Q: A leucine on one strand of the target, a HutD family protein from Micrococcaceae, is touched by both chains of an antibody Fv. These are the sequences.

Target: MPKPSGFKVVHPARLSRMRWANGGGATREIGIGFRDAPHTAGYAWRLSLAELTRAADFSLLPGIDRIFTLASPGPLTLSINGVQRTLELGQAVEFTGEAKVQVALLTAGPQLGLNLMTHRSISAGAVLTARRNGRLQLDPRAGVVAATVLAGRATLTGDRRLTDLATLILGSEVEELHAEDCLLAVTTIHSD

Starting Fv: VH: QVQLVQSGAEVKKPGASVKLSCKASGFNVKFSYISWVRQAPGQGLEWMGEIKISDLKPNYAQKFQGRVTITADTSTSTAYMELSSLRSEDTAVYYCARGRLISPFVGNILGILVIRSWGQGTLVTVSS VL: DIQMTQSPSSLSASVGDKVTITCHASQGISEALAWYQQKPGKAPKPLIYAASNLQSGVPSRFSGGGSGADYTLTISSLQPEDFATYYCQQGLSRPYTFGQGTKVEIK

Co-folded model of the target and the binder:
């Protein structure tokens, strides 16, 4: 088979949790993409779901740009190079991998964050959130690589349901979702 | 954070030209557009044009076509805007702004402009 | 060119008020709409992109909405630092035109 033209659906409940060394959270890896061919250090983008359980520092990731989108009910407060940022569900903050980032305020229970990482020399990324009903088209030629259900539900052809932070990872084809009061986070990547 | 630092204020006579600079620092400049936007005293914002950093191709508002030239030097991460044949109506604060195109949910639209940051502005005064 | 018309041109409000500003495009712009805040002598500050997405560091009392040709900026509970001029901008097609601005003043 040539490179698959189809999509992949990732359910976070089926992913391995990688606990952080500092004990403040865990990470589930949702997907990774490359501009050309897989490289040990040259990915174009990585998407993960972070679980935050207490105040802790984020790891430094030199050469990486990051977008953190709150994927659980807010508020969540982050300190980014000493500046406080408070997020509600679906809101995002952008920072460099060199930035000092700490969880400054954590409500009861685990908080979840959708974390987009892009290799600065290879690509630039964006996460666009919106609440939608009805049919949506996601086009990889427009740079769309993934769509994550933050709230509500979406359905693909063949009655594939996406809820509970499921992520549709696009192949080379346009995909259509039927959204039902769905708060959707769409990840796009631009490369040279 | 991307920072945009602009050159200092200019005083010019009618008929002269001005060339302003906008130095970008921070991450992800390679994939950016640098836009130039002006604001006359007491007036609103007016988009003049842009340059795409990855290919150095400018686009200009028709109103300024023929008078404006937008360039960039990627080795110094600096964009430039030159406006010729100045008149008193060109008195304004000139801003550079950094943004990029992002893909919307609507699949038939290839990108929308999102501006993330603005320079501090450069006052250009055109008077006899 | 896409013409952007803001309404109202100015308004007076008190701290704690809910404020709504509208922006009308001369054609549909597919949610390619941004909002900016500008204080005297300062550069514009990005608030909202893609109609409803908050820029980094913008307080949650700001929200955006709308579709097609008609968009809104809402401040749910006005604070002293929110007295400023607000601009919309369409980001769909060049030239990326701005609205005329809406000045929000203390009552």
């Amino acid at each position: 088979m040539p490179k698959p033209s189809g999509f992949k659906v990732v359910h976070p409940a089926r992913l391995s949790r990688m606990r952080w060394a500092n004990g403040g959270g865990a990470t589930r890896e949702i997907g990774i993409g490359f501009r050309d061919a897989p490289h040990t250090a040259g990915y174009a983008w990585r998407l993960s779901l972070a679980e935050l359980t207490r105040a802790a520092d984020f790891s430094l990731l030199p050469g990486i740009d990051r977008i953190f989108t709150l994927a659980s009910p807010g508020p969540l407060t982050l300190s980014i190079n000493g500046v406080q940022r408070t997020l509600e569900l679906g809101q995002a903050v952008e920072f460099t991998g060199e930035a000092k980032v700490q969880v400054a305020l954590l409500t009861a229970g685990p908080q979840l964050g959708l974390n987009l990482m892009t290799h600065r020399s290879i690509s630039a990324g964006a996460v666009l959130t919106a609440r939608r009903n009805g049919r949506l088209q996601l086009d990889p030629r427009a740079g769309v690589v993934a769509a994550t259900v933050l709230a509500g539900r979406a359905t693909l052809t063949g009655d594939r349901r996406l809820t509970d932070l499921a992520t549709l990872i696009l192949g080379s084809e346009v995909e259509e979702l039927h959204a039902e009061d769905c708060l959707l986070a769409v990840t796009t990547i631009h490369s040279d | 954070q991307v920072q945009l630092v602009q050159s200092g204020a200019e005083v010019k006579k009618p008929g002269a030209s001005v060339k302003l600079s906008c130095k970008a620092s921070g991450f992800n400049v390679k994939f950016s557009y640098i836009s130039w936007v002006r604001q006359a005293p007491g007036q609103g914002l007016e988009w003049m044009g842009e340059i795409k950093i990855s290919d150095l191709k400018p686009n200009y508002a028709q109103k300024f076509q023929g008078r404006v030239t937008i360039t960039a030097d990627t080795s110094t991460s600096t964009a430039y805007m030159e406006l010729s044949s100045l008149r008193s109506e060109d008195t304004a604060v000139y801003y550079c702004a950094r943004g990029r195109l992002i893909s919307p949910f609507v699949g038939n639209i290839l990108g929308i402009l999102v501006i993330r940051s603005w320079g501090q502005g450069t006052l250009v005064t055109v008077s006899s | 060119d896409i013409q952007m018309t803001q309404s109202p041109s100015s308004l007076s409000a008190s701290v704690g008020d809910k404020v709504t500003i509208t922006c009308h495009a001369s054609q549909g712009i597919s949610e390619a709409l941004a909002w900016y805040q500008q204080k005297p002598g300062k550069a514009p500050k990005p608030l909202i992109y893609a109609a409803s997405n908050l820029q980094s560091g913008v307080p949650s009392r700001f929200s955006g909405g709308g579709s097609g040709a008609d968009y809104t900026l809402t401040i749910s509970s006005l604070q002293p630092e929110d007295f400023a001029t607000y601009y919309c901008q369409q980001g769909l097609s060049r030239p990326y035109t701005f609205g005329q601005g809406t000045k929000v003043e203390i009552k």

How should I read the positions and results?

A: That leucine is Leu128. Target residues have no prefix, while H: and L: mark the binder's heavy and light chains, each numbered sequentially rather than by an antibody scheme. All structures and binding effects here are computed, not measured. Each candidate is compared with the reference, the best design so far.

Q: Take H:L101R, H:S103A, H:F105L and L:N53Q. In CDR-H3, H:Leu101's backbone hydrogen-bonds to His190, H:Ser103 bonds to Ala142's backbone, and H:Phe105 lies against Leu128, Ala130, Arg132 and Val186. In CDR-L2, L:Asn53 bonds to Thr129's backbone. What happens?

A: Predicted affinity is about unchanged, so the reference stays. H:Arg101 only grazes His190, and H:Ala103 loses the hydrogen bond but still touches Thr188. H:Leu105 covers much of the same nonpolar patch and L:Gln53 keeps the backbone bond, which may explain the tolerance.

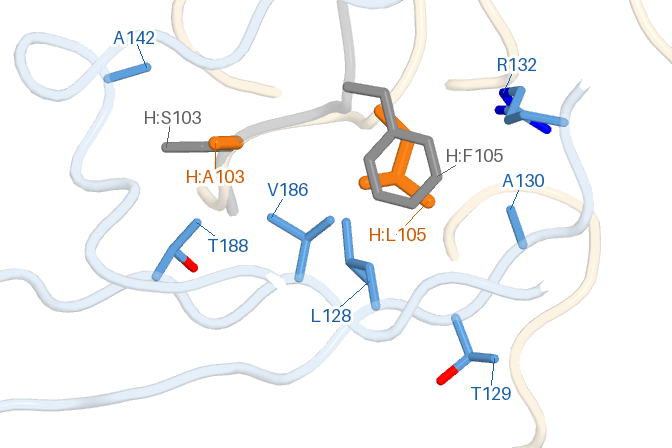
H:F105L and H:S103A near Leu128, Val186 and Thr188, with old side chains gray, new ones orange and target residues blue. The close-ups each come from a single predicted structure, whose polar contacts are dashed; the discussion ignores those that don't recur across predictions.

Q: What about H:L101V with L:N53K, at the residues bonded to His190 and Thr129?

A: The candidate ranks far worse, with no reliable placement on the target. Lysine lacks asparagine's amide and valine can restrict a loop's backbone, but either could be responsible.

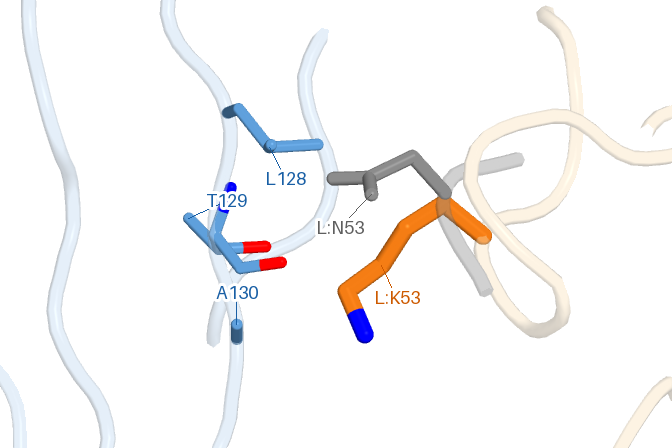
L:N53K beside Leu128, Thr129 and Ala130.

Q: H:Ser54, in CDR-H2, has no consistent target contact. How does H:S54K fare?

A: It is predicted to bind worse, although H:Lys54 forms a salt bridge with Asp192. H:Lys30 already pairs with that aspartate in the reference, so a second positive charge may add more crowding than attraction.

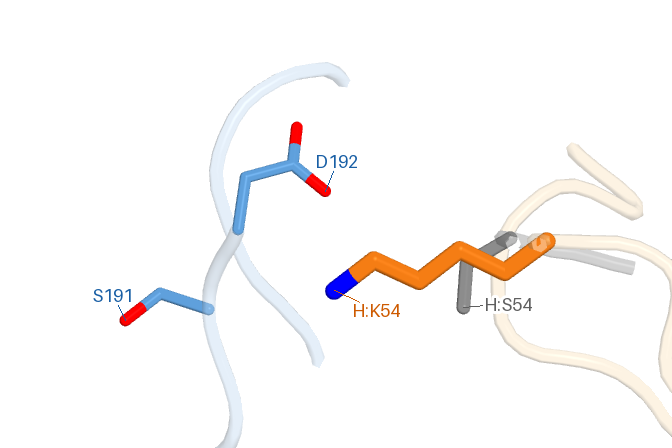
H:S54K near Ser191 and Asp192.

Q: Consider H:F31H, H:S103T, H:G107K and L:N53Q. H:Phe31, in CDR-H1, rests on Ile122, Ser123, Ala124, Ser191 and Asp192. H:Gly107 skims Gln137 and Asp139, and the other two bond to Ala142 and Thr129.

A: Predicted affinity falls sharply, and the binding position becomes uncertain. A more polar ring may cover H:Phe31's patch poorly, or lysine may not fit in place of glycine; the effects cannot be separated.

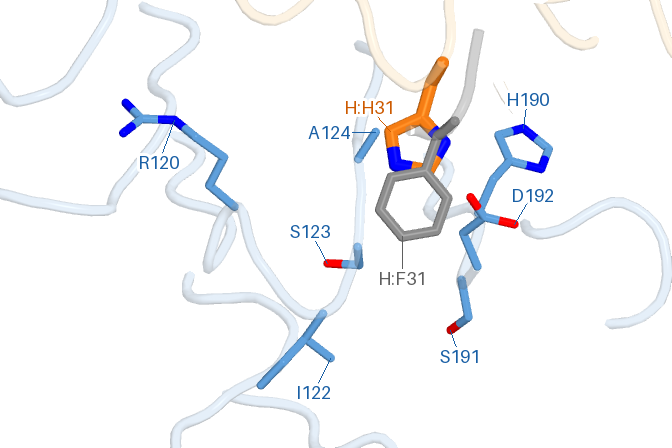
H:F31H near Ile122, Ala124 and Ser191.

Q: And H:F27L, H:F31I, H:F105A and H:G107V? H:Phe27, in CDR-H1, touches Thr96, while the others meet the Ile122, Leu128 and Gln137 regions, respectively.

A: This set is predicted to destabilize the complex greatly, leaving no trustworthy pose. Shrinking side chains on two broad contact patches is a plausible cause, as is replacing the flexible glycine.

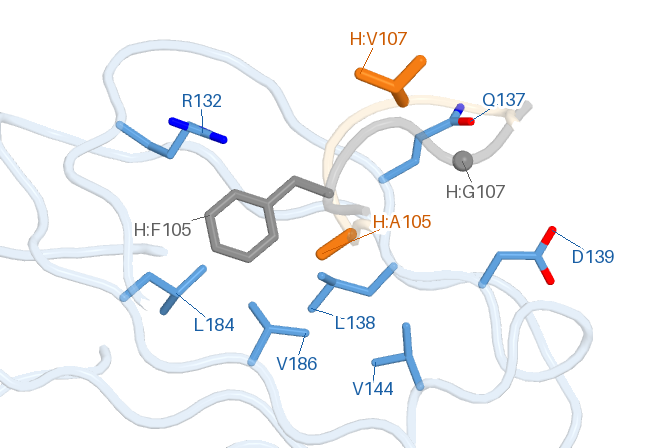
H:F105A and H:G107V near Arg132, Gln137 and Val186.

Q: Suppose we combine H:P104L, H:R116K, L:N53S and L:L54I. H:Pro104 brushes Leu128, H:Arg116 forms a salt bridge with Glu94, L:Asn53 bonds to Thr129, and L:Leu54 just reaches Gln91.

A: The candidate ranks much worse and has no dependable docking arrangement. Losing proline might loosen CDR-H3, and serine might be too short for Thr129, but neither idea is tested separately.

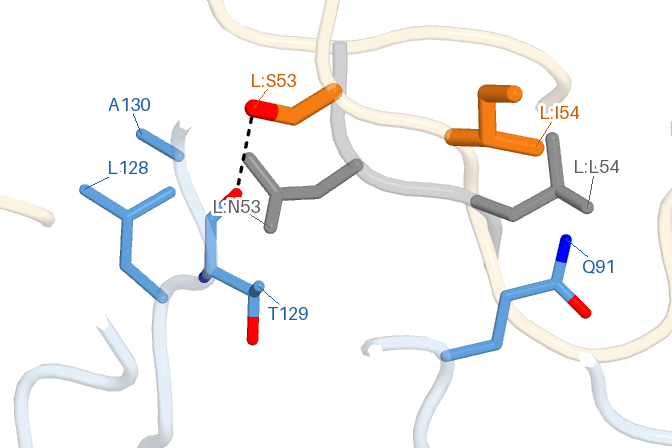
L:N53S and L:L54I near Gln91, Leu128 and Thr129.

Q: What does H:F27L do alone, replacing the ring against Thr96?

A: Predicted affinity rises, and this becomes the reference. H:Leu27 still touches Thr96, while H:Ser103 loses its packing against Ala142. These contacts do not explain the gain.

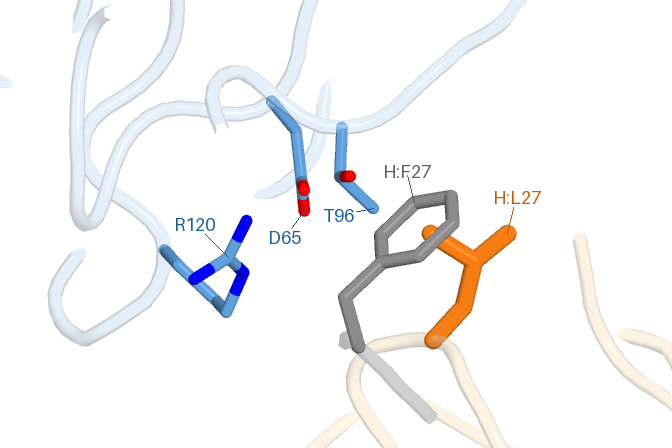
H:F27L near Asp65, Thr96 and Arg120.

Q: H:Ile102, in CDR-H3, now lies on Ala126 and Leu128. What follows from H:I102Y?

A: The candidate is predicted to bind far worse. H:Tyr102 also reaches Val127 and H:Arg100 gains a salt bridge with Glu94, but H:Lys30 loses its bond to Ser121's backbone and L:Asn53 comes off Leu128. The bulky ring probably shifts the whole interface.

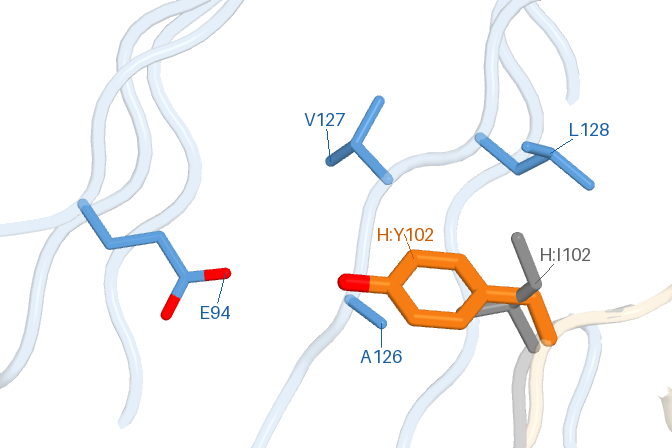
H:I102Y near Ala126, Val127 and Leu128, with the old binder laid onto the new pose.

Q: How about H:S103A with H:F105I? The serine hydrogen-bonds to Ala142 and Thr188, and the phenylalanine spans Leu128, Ala130, Arg132, Leu136, Leu138 and Val186.

A: Predicted affinity decreases. H:Ala103 touches both neighbors without hydrogen bonds, and H:Ile105 retains only Leu128, Ala130 and Val186. The combined losses may be the cost in this setting.

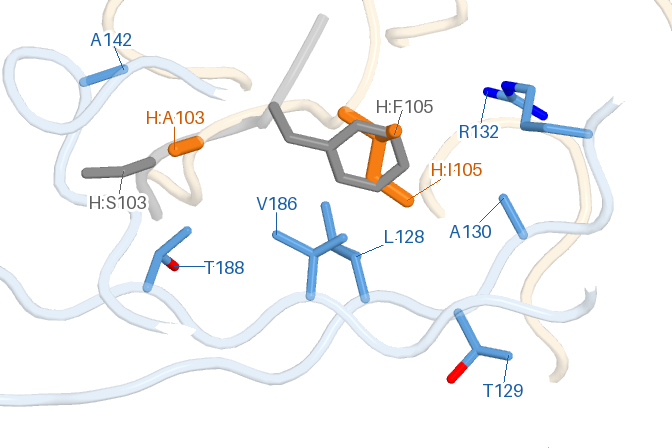
H:F105I and H:S103A near Leu128, Ala142, Val186 and Thr188.

Q: Now take H:F105I, H:V106S, H:G111K and H:R116K, all in CDR-H3. H:Phe105 covers that same patch, H:Val106 grazes Arg132, H:Gly111 has no regular partner, and H:Arg116 pairs with Glu94.

A: Together they are predicted to stabilize the complex, and all carry forward into the new reference. H:Ile105 contacts Leu128, Thr129, Ala130, Leu136 and Val186, while H:Ser106 skims Leu136 and Gln137. H:Lys111 touches and hydrogen-bonds to His190, H:Lys116 preserves the salt bridge, and L:Ala50 settles against Leu128. The new His190 contact may help, and isoleucine's fit seems to depend on its neighbors, but no mutation earns the credit alone.

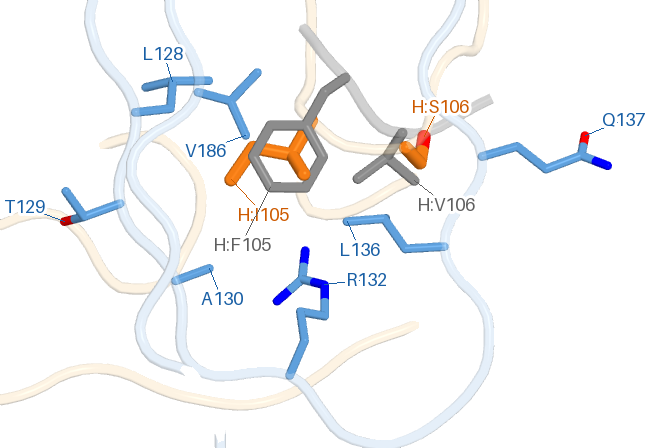
H:F105I and H:V106S near Leu128, Leu136, Gln137 and Val186.

Q: What of H:R100H with H:S106T? H:Arg100 rests on Ala124 and bonds to Gly125's backbone, while H:Ser106 lightly meets Leu136 and Gln137.

A: Predicted affinity decreases steeply. H:His100 has no lasting contact, and H:Thr106 only brushes Gln137. H:Leu27 touches Thr96, but H:Lys30 approaches the like-charged Arg35. Histidine probably lacks arginine's reach to Gly125, though the threonine may contribute.

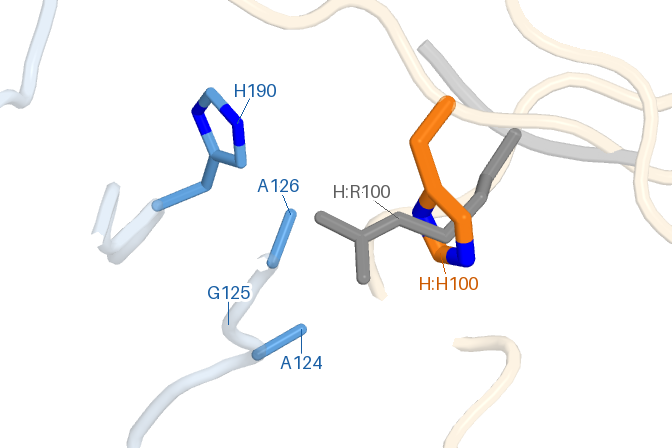
H:R100H near Ala124, Gly125, Ala126 and His190.

Q: And H:S103A by itself, where serine bonds to Ala142 and touches Thr188?

A: It ranks about the same, leaving the reference in place. H:Ala103 keeps only Thr188, and H:Lys30 again nears Arg35. The hydroxyl's hydrogen bond appears dispensable here.

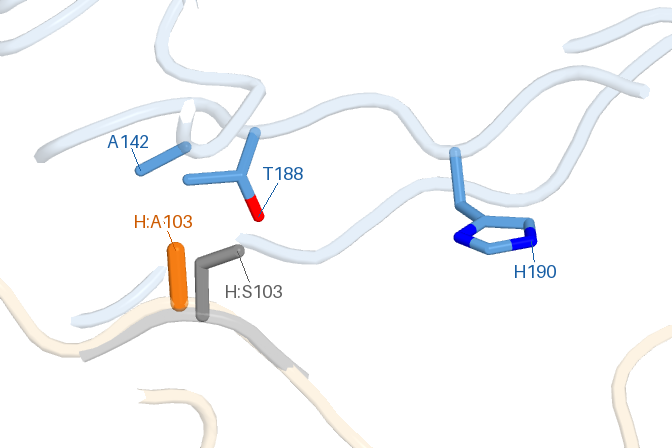
H:S103A near Ala142, Thr188 and His190.

Q: What if H:S103A, at the Ala142 contact, is paired with H:L101H? H:Leu101 now only grazes His190.

A: The pair is predicted to bind better and becomes the reference. H:Ala103 nestles against Ala142 and Thr188, H:His101 has no stable target contact, and H:Ile105 and L:Ser56 lose Leu136 and Val93, respectively. Since alanine alone is neutral, histidine seems to supply the gain, perhaps together with it. The contacts do not show how.

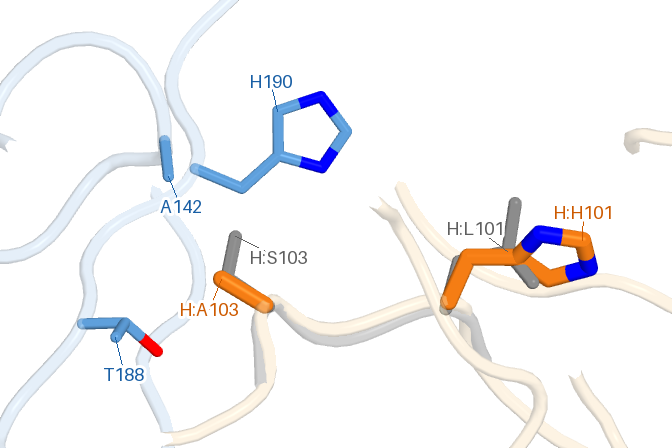
H:S103A and H:L101H near Ala142, Thr188 and His190.

Q: Consider H:R100Q, L:E31N, L:A50M and L:N53Q. H:Arg100 bonds to Gly125, L:Glu31 in CDR-L1 pairs with Arg132, and both CDR-L2 residues touch Leu128, with L:Asn53 also bonding to Thr129.

A: The candidate ranks far worse. Both glutamines make only glancing contacts, and L:Asn31 loses the salt bridge. L:Met50 stays on Leu128 and H:Leu27 gains Asp65, but H:Ala103 leaves Thr188. Losing several polar links together is the likely cause. Glutamine at L:53 keeps its backbone bond in the first candidate, so its setting seems to matter.

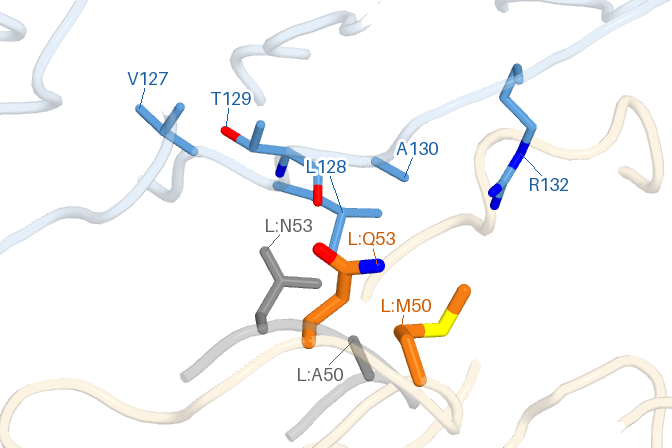
L:N53Q and L:A50M near Leu128, Thr129 and Arg132.

Q: Which design is best overall?

A: The one carrying H:F27L, H:L101H, H:S103A, H:F105I, H:V106S, H:G111K and H:R116K, with the light chain unchanged. It is predicted to bind far better than the start, with a confidently modelled interface.

Its sequence: VH: QVQLVQSGAEVKKPGASVKLSCKASGLNVKFSYISWVRQAPGQGLEWMGEIKISDLKPNYAQKFQGRVTITADTSTSTAYMELSSLRSEDTAVYYCARGRHIAPISGNILKILVIKSWGQGTLVTVSS VL: DIQMTQSPSSLSASVGDKVTITCHASQGISEALAWYQQKPGKAPKPLIYAASNLQSGVPSRFSGGGSGADYTLTISSLQPEDFATYYCQQGLSRPYTFGQGTKVEIK

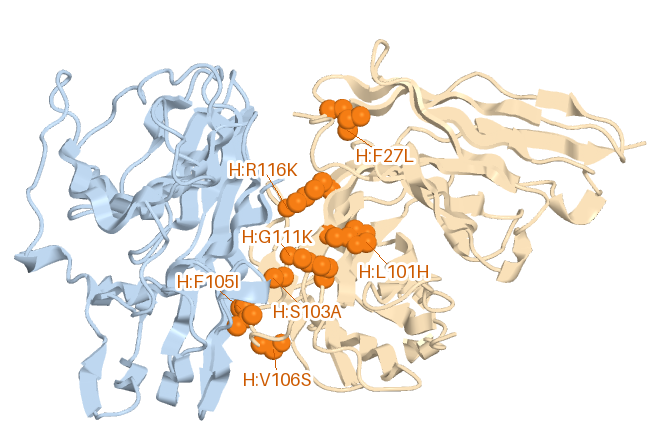
The final complex, with the target pale blue, the binder pale orange and side chains that differ from the start as orange spheres.

Q: What does this target want from a binder?

A: The predictions favor nonpolar cover for its strands: H:Ile102, H:Ile105, L:Tyr49 and L:Ala50 around Leu128, H:Phe31 over Ile122 and Ala124, and a small residue at H:103 beside Ala142 and Thr188. They also favor leucine at H:27 and histidine at H:101, for unclear reasons.

Around that cover, the favored design pairs H:Lys30 with Asp192, H:Lys116 with Glu94 and L:Glu31 with Arg132. Its hydrogen bonds join H:Arg100 to Gly125, H:Gly107 to Gln137, L:Asn53 to Thr129 and L:Ser56 to Arg85.

The predictions argue against tyrosine at H:102 and an extra lysine at H:54. They also disfavor replacing H:Phe31, H:Arg100 or H:Gly107, though that evidence comes only from combined mutations.